# Reading an antibody interface on TraB

The target is TraB, a bacterial conjugal transfer protein, and the sequence used may cover just one domain. Its site is a mostly helical surface that mixes hydrophobic and charged side chains and includes a short loop. The binder is an antibody Fv.

Target sequence: MASSIDEQILRASKEIVVKFIESGRLSPTTFPETFKTIYNAVEETVKGESSAAQENNPQKNEADSCT

Starting design: VH: QVQLQQSGAELMNPGASVKISCKSTGYNFTLSLMEWVKQRPGHGLEWMGEILTVLNQTNHNEKFKGKAIFTADASSNTAYMELSSLTSEDSAVYYCARSGVDDPFAMDYWGQGTLVTVSA VL: DVLMTQTPLSLPVSLGDQASISCRSSQTLLRSDGTNLLEWYLQKPGQSPKLLIYKASSRFSGVPDRVSGSGSGTDFTLKISRVEAEDLGVYYCFQGGHLPLTFGGGTKLEIK

The two are predicted to dock like this:
């Protein structure tokens, strides 16, 4: 199913979000977008380091890479 | 090694604005928070506010809302604080301090401080 | 705002003494996961503050065993079992659980 790395990224992201909520820094009303933002940042940190040797598919999130 | 290097001391006229920089090395700037702390001569520490770099969001101590603006530039790993409408009450040492989003989730590394002196 | 009250304001000691510093918060700092968002910082003369203790009792890297934190909820203590010259300075407690984040007023540890 999901890869072990993907599950680790999800757990780390949840832990960060919980820390932000419980310290009062994050409002629950912005949760869906805030979670995605944090997840993407953790994923890029983990996979950017390990996937630097792969140089596979460009990200589909827009043509940001053409700048 | 995690290091935070602040810009140098500033001697300012009343009513002016000053922008203090805090350049970071040795950690993931995006997955961090930057805290700003004020210390007037002979006084304790006072939390001014923060920028949550991953979210590009700020929280202020209400006392400093309208006085301080927090920004960050991820391409240079540099956080900034701008103080406006300076008065003698703004004469202080200002610290930046980072918190990781992980353990310890505390201000584990501090800049050296920036002295701002507002002339009478 | 959460008020952080430290006692004493000044703590004169001889080298080798035990020192104890109290910090009380006006609201609980205990999270639902059982951790306390209470930190201790030391500021030596002419230096930036340094983290000593986080989560009320966890020592930060490089902090010697003679420095310890305890307490929960609203009542916290920092102890130094055998004071050395490098321990001298101003100690601050800090709460990270309620915006705005707040420091205690400080306790100056100095030679008698």
């Amino acid at each position: 199913m999901a890869s072990s790395i993907d599950e680790q990224i999800l757990r780390a992201s949840k832990e960060i979000v919980v820390k932000f909520i419980e310290s009062g820094r994050l409002s629950p009303t912005t949760f869906p977008e805030t979670f995605k933002t944090i997840y993407n940042a953790v994923e890029e940190t983990v996979k950017g380091e390990s996937s630097a040797a792969q140089e596979n598919n460009p990200q589909k999130n827009e043509a940001d890479s053409c700048t | 090694q995690v290091q935070l290097q602040q810009s140098g001391a500033e001697l300012m006229n009343p009513g002016a604005s000053v922008k203090i920089s805090c350049k970071s090395t040795g950690y993931n700037f995006t997955l961090s928070l930057m805290e700003w702390v004020k210390q007037r001569p002979g006084h304790g520490l006072e939390w001014m506010g923060e920028i949550l770099t991953v979210l590009n969001q700020t929280n202020h101590n209400e006392k400093f809302k309208g006085k301080a603006i927090f920004t960050a530039d991820a391409s240079s790993n540099t956080a900034y604080m701008e103080l406006s409408s300076l008065t003698s009450e703004d004469s202080a040492v200002y610290y930046c301090a980072r918190s990781g989003v992980d353990d310890p989730f505390a201000m584990d590394y501090w800049g050296q401080g920036t002295l701002v002196t507002v002339s009478a | 705002d959460v008020l952080m009250t430290q006692t004493p304001l000044s703590l004169p000691v001889s080298l080798g003494d035990q020192a104890s510093i109290s910090c009380r918060s006006s609201q609980t700092l205990l999270r639902s996961d059982g951790t306390n968002l209470l930190e201790w910082y030391l500021q030596k003369p002419g230096q930036s503050p340094k983290l000593l203790i986080y989560k009320a009792s966890s020592r930060f890297s490089g902090v010697p065993d003679r420095v310890s934190g305890s307490g929960s909820g609203t009542d916290f203590t920092l102890k130094i079992s055998r004071v050395e010259a490098e321990d001298l300075g101003v100690y601050y407690c800090f709460q990270g659980g309620h915006l705005p984040l707040t420091f205690g007023g400080g306790t100056k540890l100095e030679i008698k």

All structures and binding outcomes here are computational predictions, and none comes from an assay.

H: marks the binder's heavy chain and L: its light chain, while unprefixed residues belong to the target. Numbering is sequential along each chain. Each variant is built on and compared with the template, the best design so far.

## 1. What do H:L33→I in CDR-H1 and H:D102→G in CDR-H3 do?

Prediction: The variant scores above the starting design and becomes the template. Isoleucine keeps leucine's contacts with F20 and R25. Glycine trades a salt bridge with K19 for a backbone hydrogen bond to it and removes a negative charge near E15. Relieving that repulsion may help, but neither substitution is tested alone.

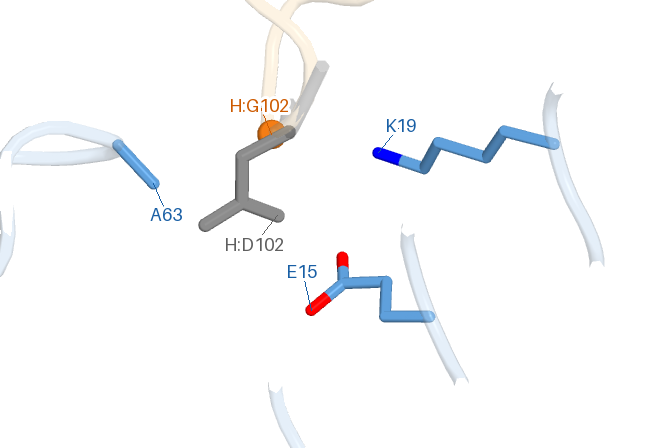
H:D102→G near E15 and K19, with the old binder laid onto the new pose; close-ups show old side chains gray, new ones orange and target residues blue. Here and below, any dashes link polar atoms that lie close in one sampled model; a bond that most other predictions lack is treated as absent in the text.

## 2. What if the reversal H:I33→L comes with H:Q57→N in CDR-H2?

Prediction: Computed binding goes down. Leucine still meets F20 and R25, but the shorter H:N57 loses glutamine's hydrogen bond to the R25 backbone. H:N59 picks up such a bond, while H:L55 moves from F20 to L26. Either substitution could be responsible.

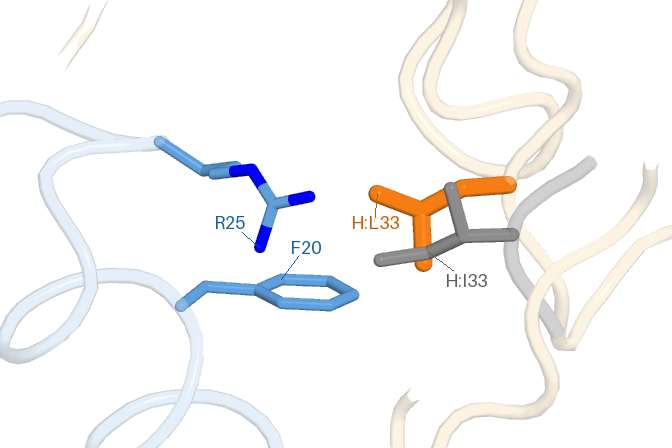
H:I33→L beside F20 and R25.

## 3. How does H:G26→F in CDR-H1 fare?

Prediction: It ranks level with the template, which stays. Neither residue makes lasting contact with TraB, so the ring has no target surface to cover. Elsewhere, H:V54 gains contact with F20 and H:N28 loses its hydrogen bond to T45.

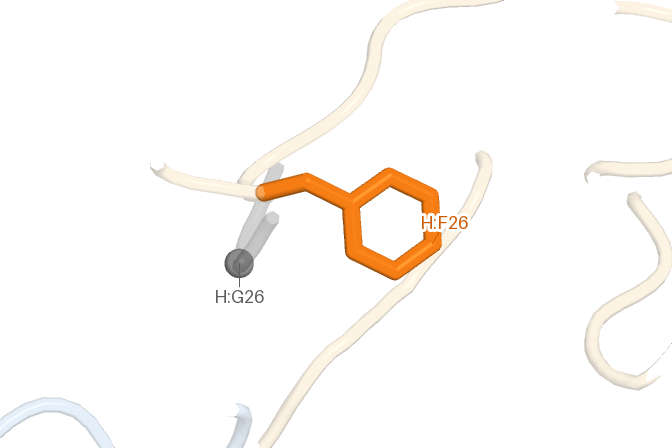
H:G26→F, with no target residue close enough to draw.

## 4. What follows from H:N59→D in CDR-H2 with L:G96→T in CDR-L3?

Prediction: The variant scores far below the template and cannot be placed reliably on TraB. Both original residues graze R25, and L:G96 also brushes S23. Aspartate might seem a natural partner for arginine, but H:E35 and H:E50 already pair with R25. Crowding or excess charge there is possible, though the cause is unresolved.

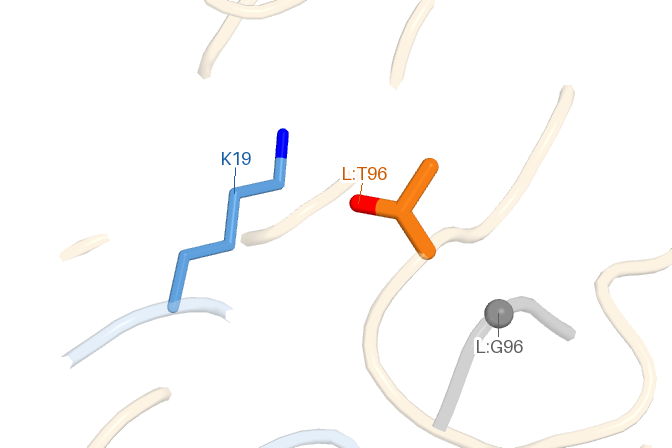
L:G96→T, with target K19 drawn.

## 5. And H:N59→R alone?

Prediction: Predicted binding is much weaker, and the pose is uncertain. A long, positive side chain replaces an asparagine at the edge of R25, so repulsion or crowding is plausible. Together with variant 4, this suggests that the position prefers something small and neutral.

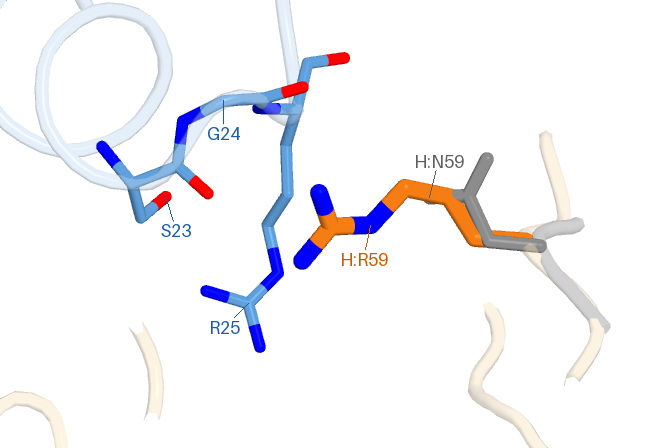
H:N59→R near S23, G24 and R25, with the variant laid onto the earlier design's pose.

## 6. What about H:L31→I in CDR-H1 with L:G97→S in CDR-L3?

Prediction: The pair ranks lower. Leucine spans A41, V42 and T45, whereas isoleucine, branching nearer its backbone, reaches only A41. L:G97 lies lightly against E22, S23 and G24, but serine brushes only S23, and L:L37 loses its S23 contact. Either loss could matter.

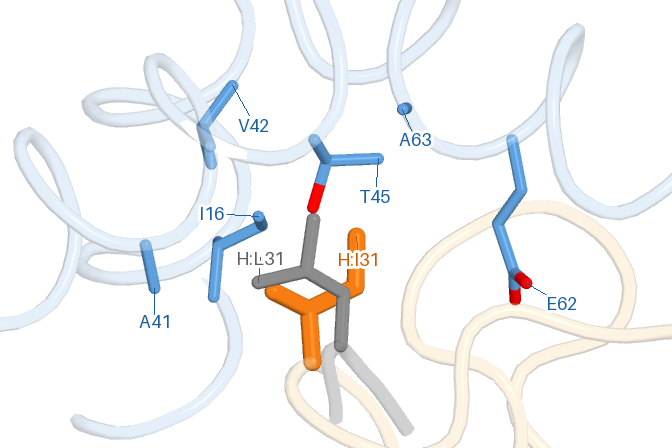
H:L31→I near A41, V42 and T45.

## 7. How do H:V101→Y and H:F105→M affect CDR-H3?

Prediction: Predicted binding is reduced. Valine touches both I16 and F20, while tyrosine keeps only I16. Methionine retains phenylalanine's contacts with K19 and F20 but loses S23, as does L:L37. The pair probably fits this surface less closely.

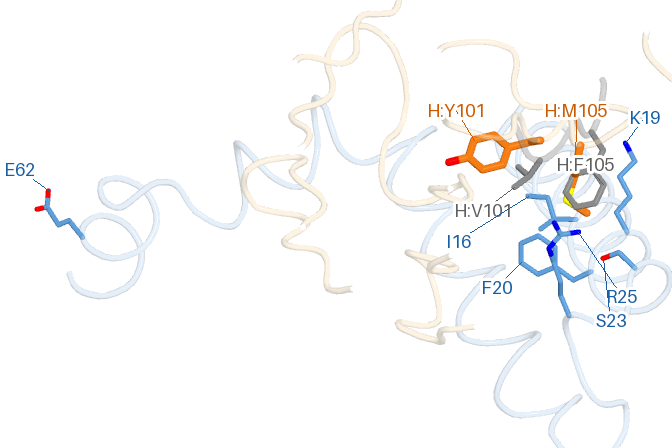
H:V101→Y and H:F105→M near I16, K19, F20 and S23.

## 8. What does H:N28→T do in CDR-H1?

Prediction: Predicted binding is essentially unchanged, so the template stays. Asparagine rests against T45 and hydrogen-bonds to it, while threonine only skims it. As variant 3 also suggests, this bond appears dispensable.

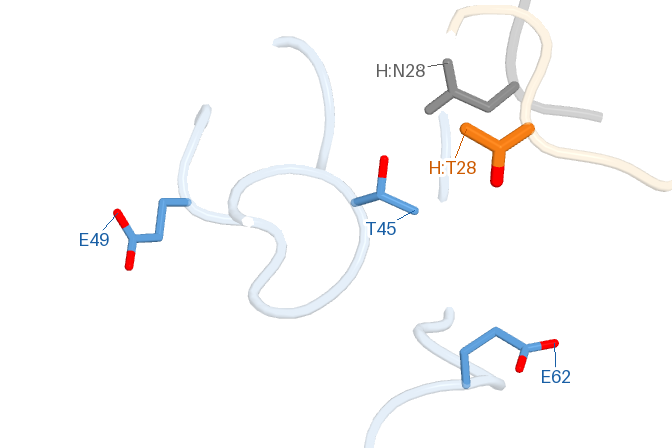
H:N28→T near T45 and E49.

## 9. What happens with H:G102→S in CDR-H3?

Prediction: The variant scores about the same and is not kept. Serine sits loosely by E15 and K19, without glycine's backbone hydrogen bond to K19. Being small and uncharged may matter more here than making that bond.

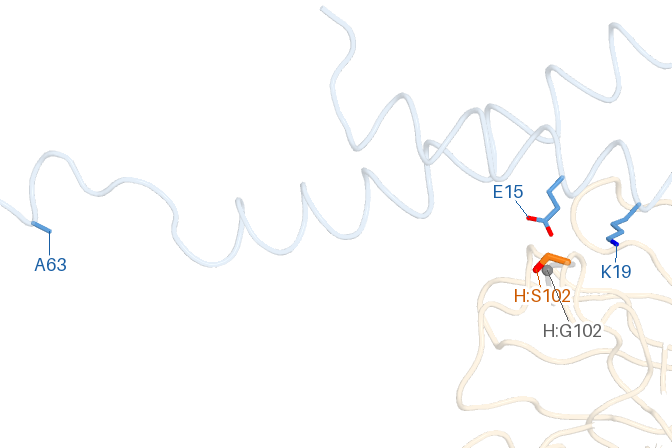
H:G102→S near E15 and K19.

## 10. Where does H:L31→S with L:G97→Y lead?

Prediction: Computed binding goes down sharply, and no dependable pose emerges. Serine removes the hydrophobic bulk that covered A41, V42 and T45. Tyrosine adds a large ring where glycine approached E22, S23 and G24. Both are plausible liabilities, and they cannot be separated here.

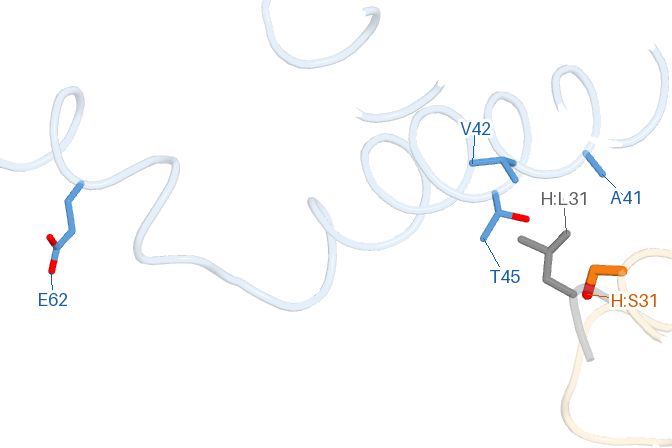
H:L31→S near A41, V42 and T45.

## 11. What about H:L31→R with H:Y109→N in CDR-H3?

Prediction: This variant scores below the template. Arginine contacts I16 instead of leucine's patch, and the pose shifts. H:Q57 and H:G102 lose their hydrogen bonds to TraB, and H:F105 leaves F20. H:109 stays clear of the target in both forms, making arginine the likelier cause, though an indirect effect remains possible.

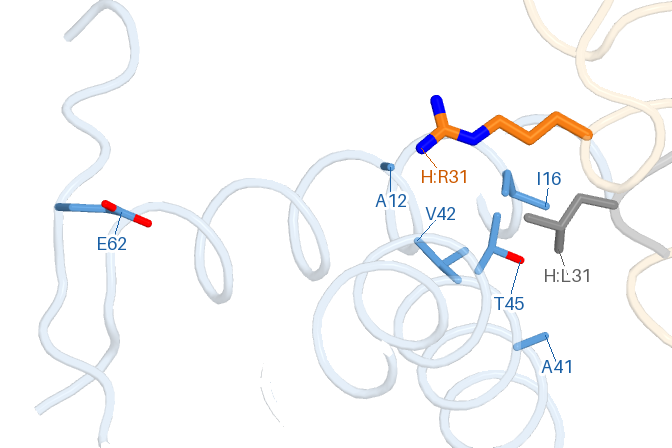
H:L31→R near I16, A41, V42 and T45.

## 12. What comes of H:V101→L in CDR-H3 with L:L101→F in CDR-L3?

Prediction: Predicted binding is improved, and this becomes the template. H:L101 keeps valine's contacts with I16 and F20 and adds a backbone hydrogen bond to K19. L:F101 lies against R25, which leucine only grazed, and H:V54 gains F20. Aromatic rings pair well with arginine, but either substitution may supply the gain.

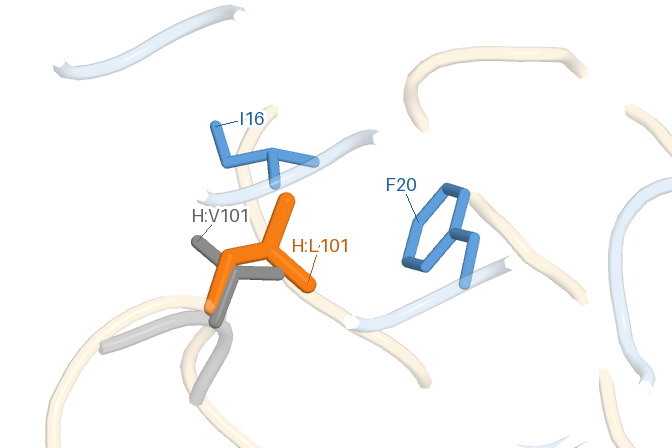
H:V101→L beside I16 and F20, with the old binder laid onto the new pose.

## 13. What do H:D103→E and H:P104→I do in CDR-H3?

Prediction: The ranking hardly moves, and the template stays. Aspartate's faint contact with K19 disappears, and neither new side chain engages TraB. These positions seem to contribute little directly.

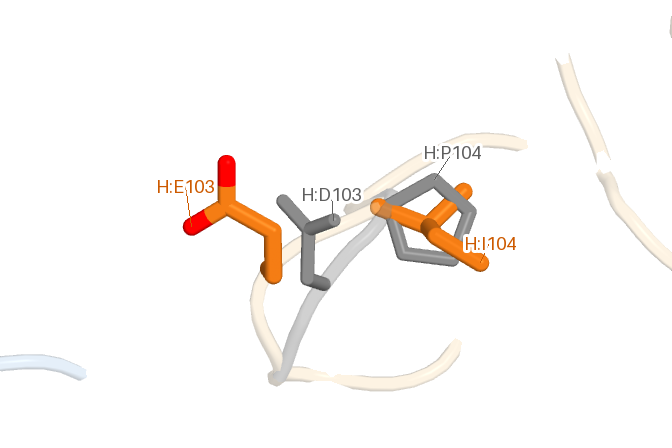
H:D103→E and H:P104→I, with no target residue close enough to draw.

## 14. How does H:L52→H in CDR-H2 fare with H:F105→Y?

Prediction: The pair ranks far lower, with no trustworthy placement on TraB. H:L52 lay against F20 and R25, and H:F105 against K19 and F20. Both substitutions bring polar groups toward F20, where burying them could be costly, but their separate effects are unknown.

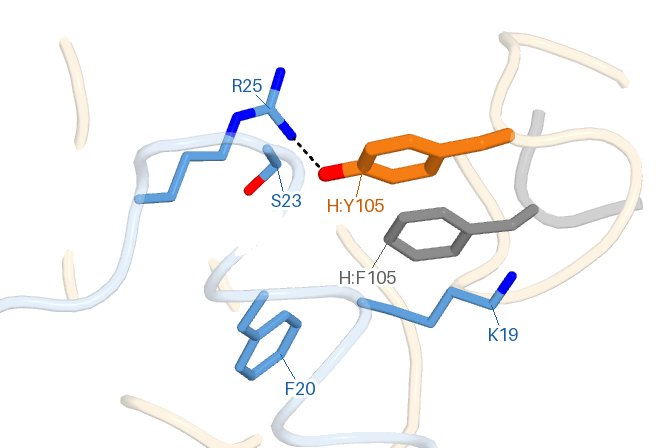
H:F105→Y near K19, F20, S23 and R25.

## 15. What does L:G97→L do by itself?

Prediction: Predicted binding is weaker. Leucine brushes E22 and S23 but no longer G24. L:S32 loses its hydrogen bond to E22, and L:L37 its contact with S23. A side chain here probably hinders the light chain's approach, which also fits variants 6 and 10.

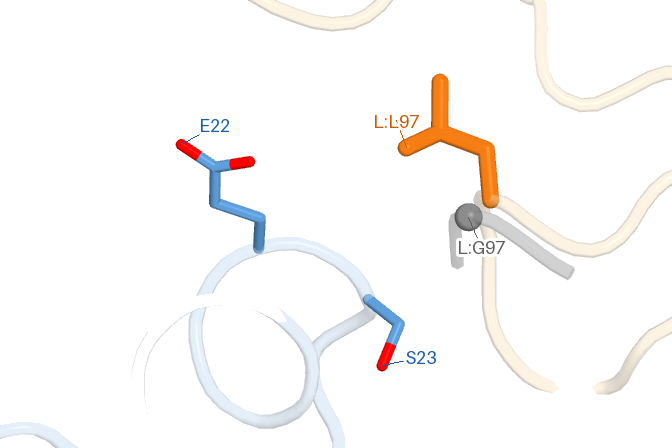
L:G97→L beside E22 and S23.

## 16. What happens with H:T53→I in CDR-H2?

Prediction: Computed binding goes up, and the substitution is kept. Neither residue holds a contact with TraB, and the neighboring H:V54 loses F20. The contacts do not explain this gain.

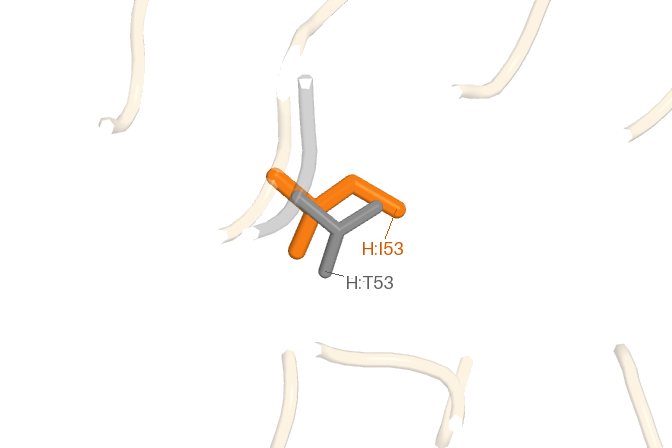
H:T53→I, with no target residue close enough to draw.

## The resulting design

Variant 16 is the best overall, carrying H:L33→I, H:T53→I, H:V101→L, H:D102→G and L:L101→F. It scores far above the starting design, with moderate confidence in its predicted interface.

Final design: VH: QVQLQQSGAELMNPGASVKISCKSTGYNFTLSIMEWVKQRPGHGLEWMGEILIVLNQTNHNEKFKGKAIFTADASSNTAYMELSSLTSEDSAVYYCARSGLGDPFAMDYWGQGTLVTVSA VL: DVLMTQTPLSLPVSLGDQASISCRSSQTLLRSDGTNLLEWYLQKPGQSPKLLIYKASSRFSGVPDRVSGSGSGTDFTLKISRVEAEDLGVYYCFQGGHLPFTFGGGTKLEIK

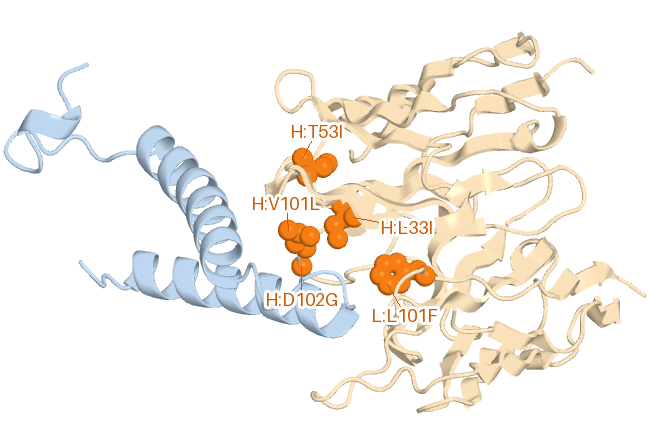
The whole final complex, with the target pale blue, the binder pale orange and side chains that differ from the start as orange spheres.

## What TraB wants from a binder

The predictions favor hydrophobic cover around F20, supplied by H:I33, H:L52, H:L55, H:L101 and H:F105. H:L101 also reaches I16, H:V54 and H:L55 cover I38, and leucine at H:31 spans A41, V42 and T45.

At R25, the favored design combines the acids H:E35 and H:E50, which were never varied, with an aromatic L:F101 and a hydrogen bond from H:Q57 to the target backbone. It keeps H:59 small and neutral, H:102 small and uncharged near E15, and glycine at L:97, apparently letting L:S32 and L:L37 reach E22 and S23. Isoleucine is preferred to threonine at H:53 for reasons that remain unclear.

The clearest things to avoid, each tested alone, are arginine at H:59 and leucine at L:97. Paired substitutions also argue, less firmly, against replacing H:L31 or bringing polar groups against F20.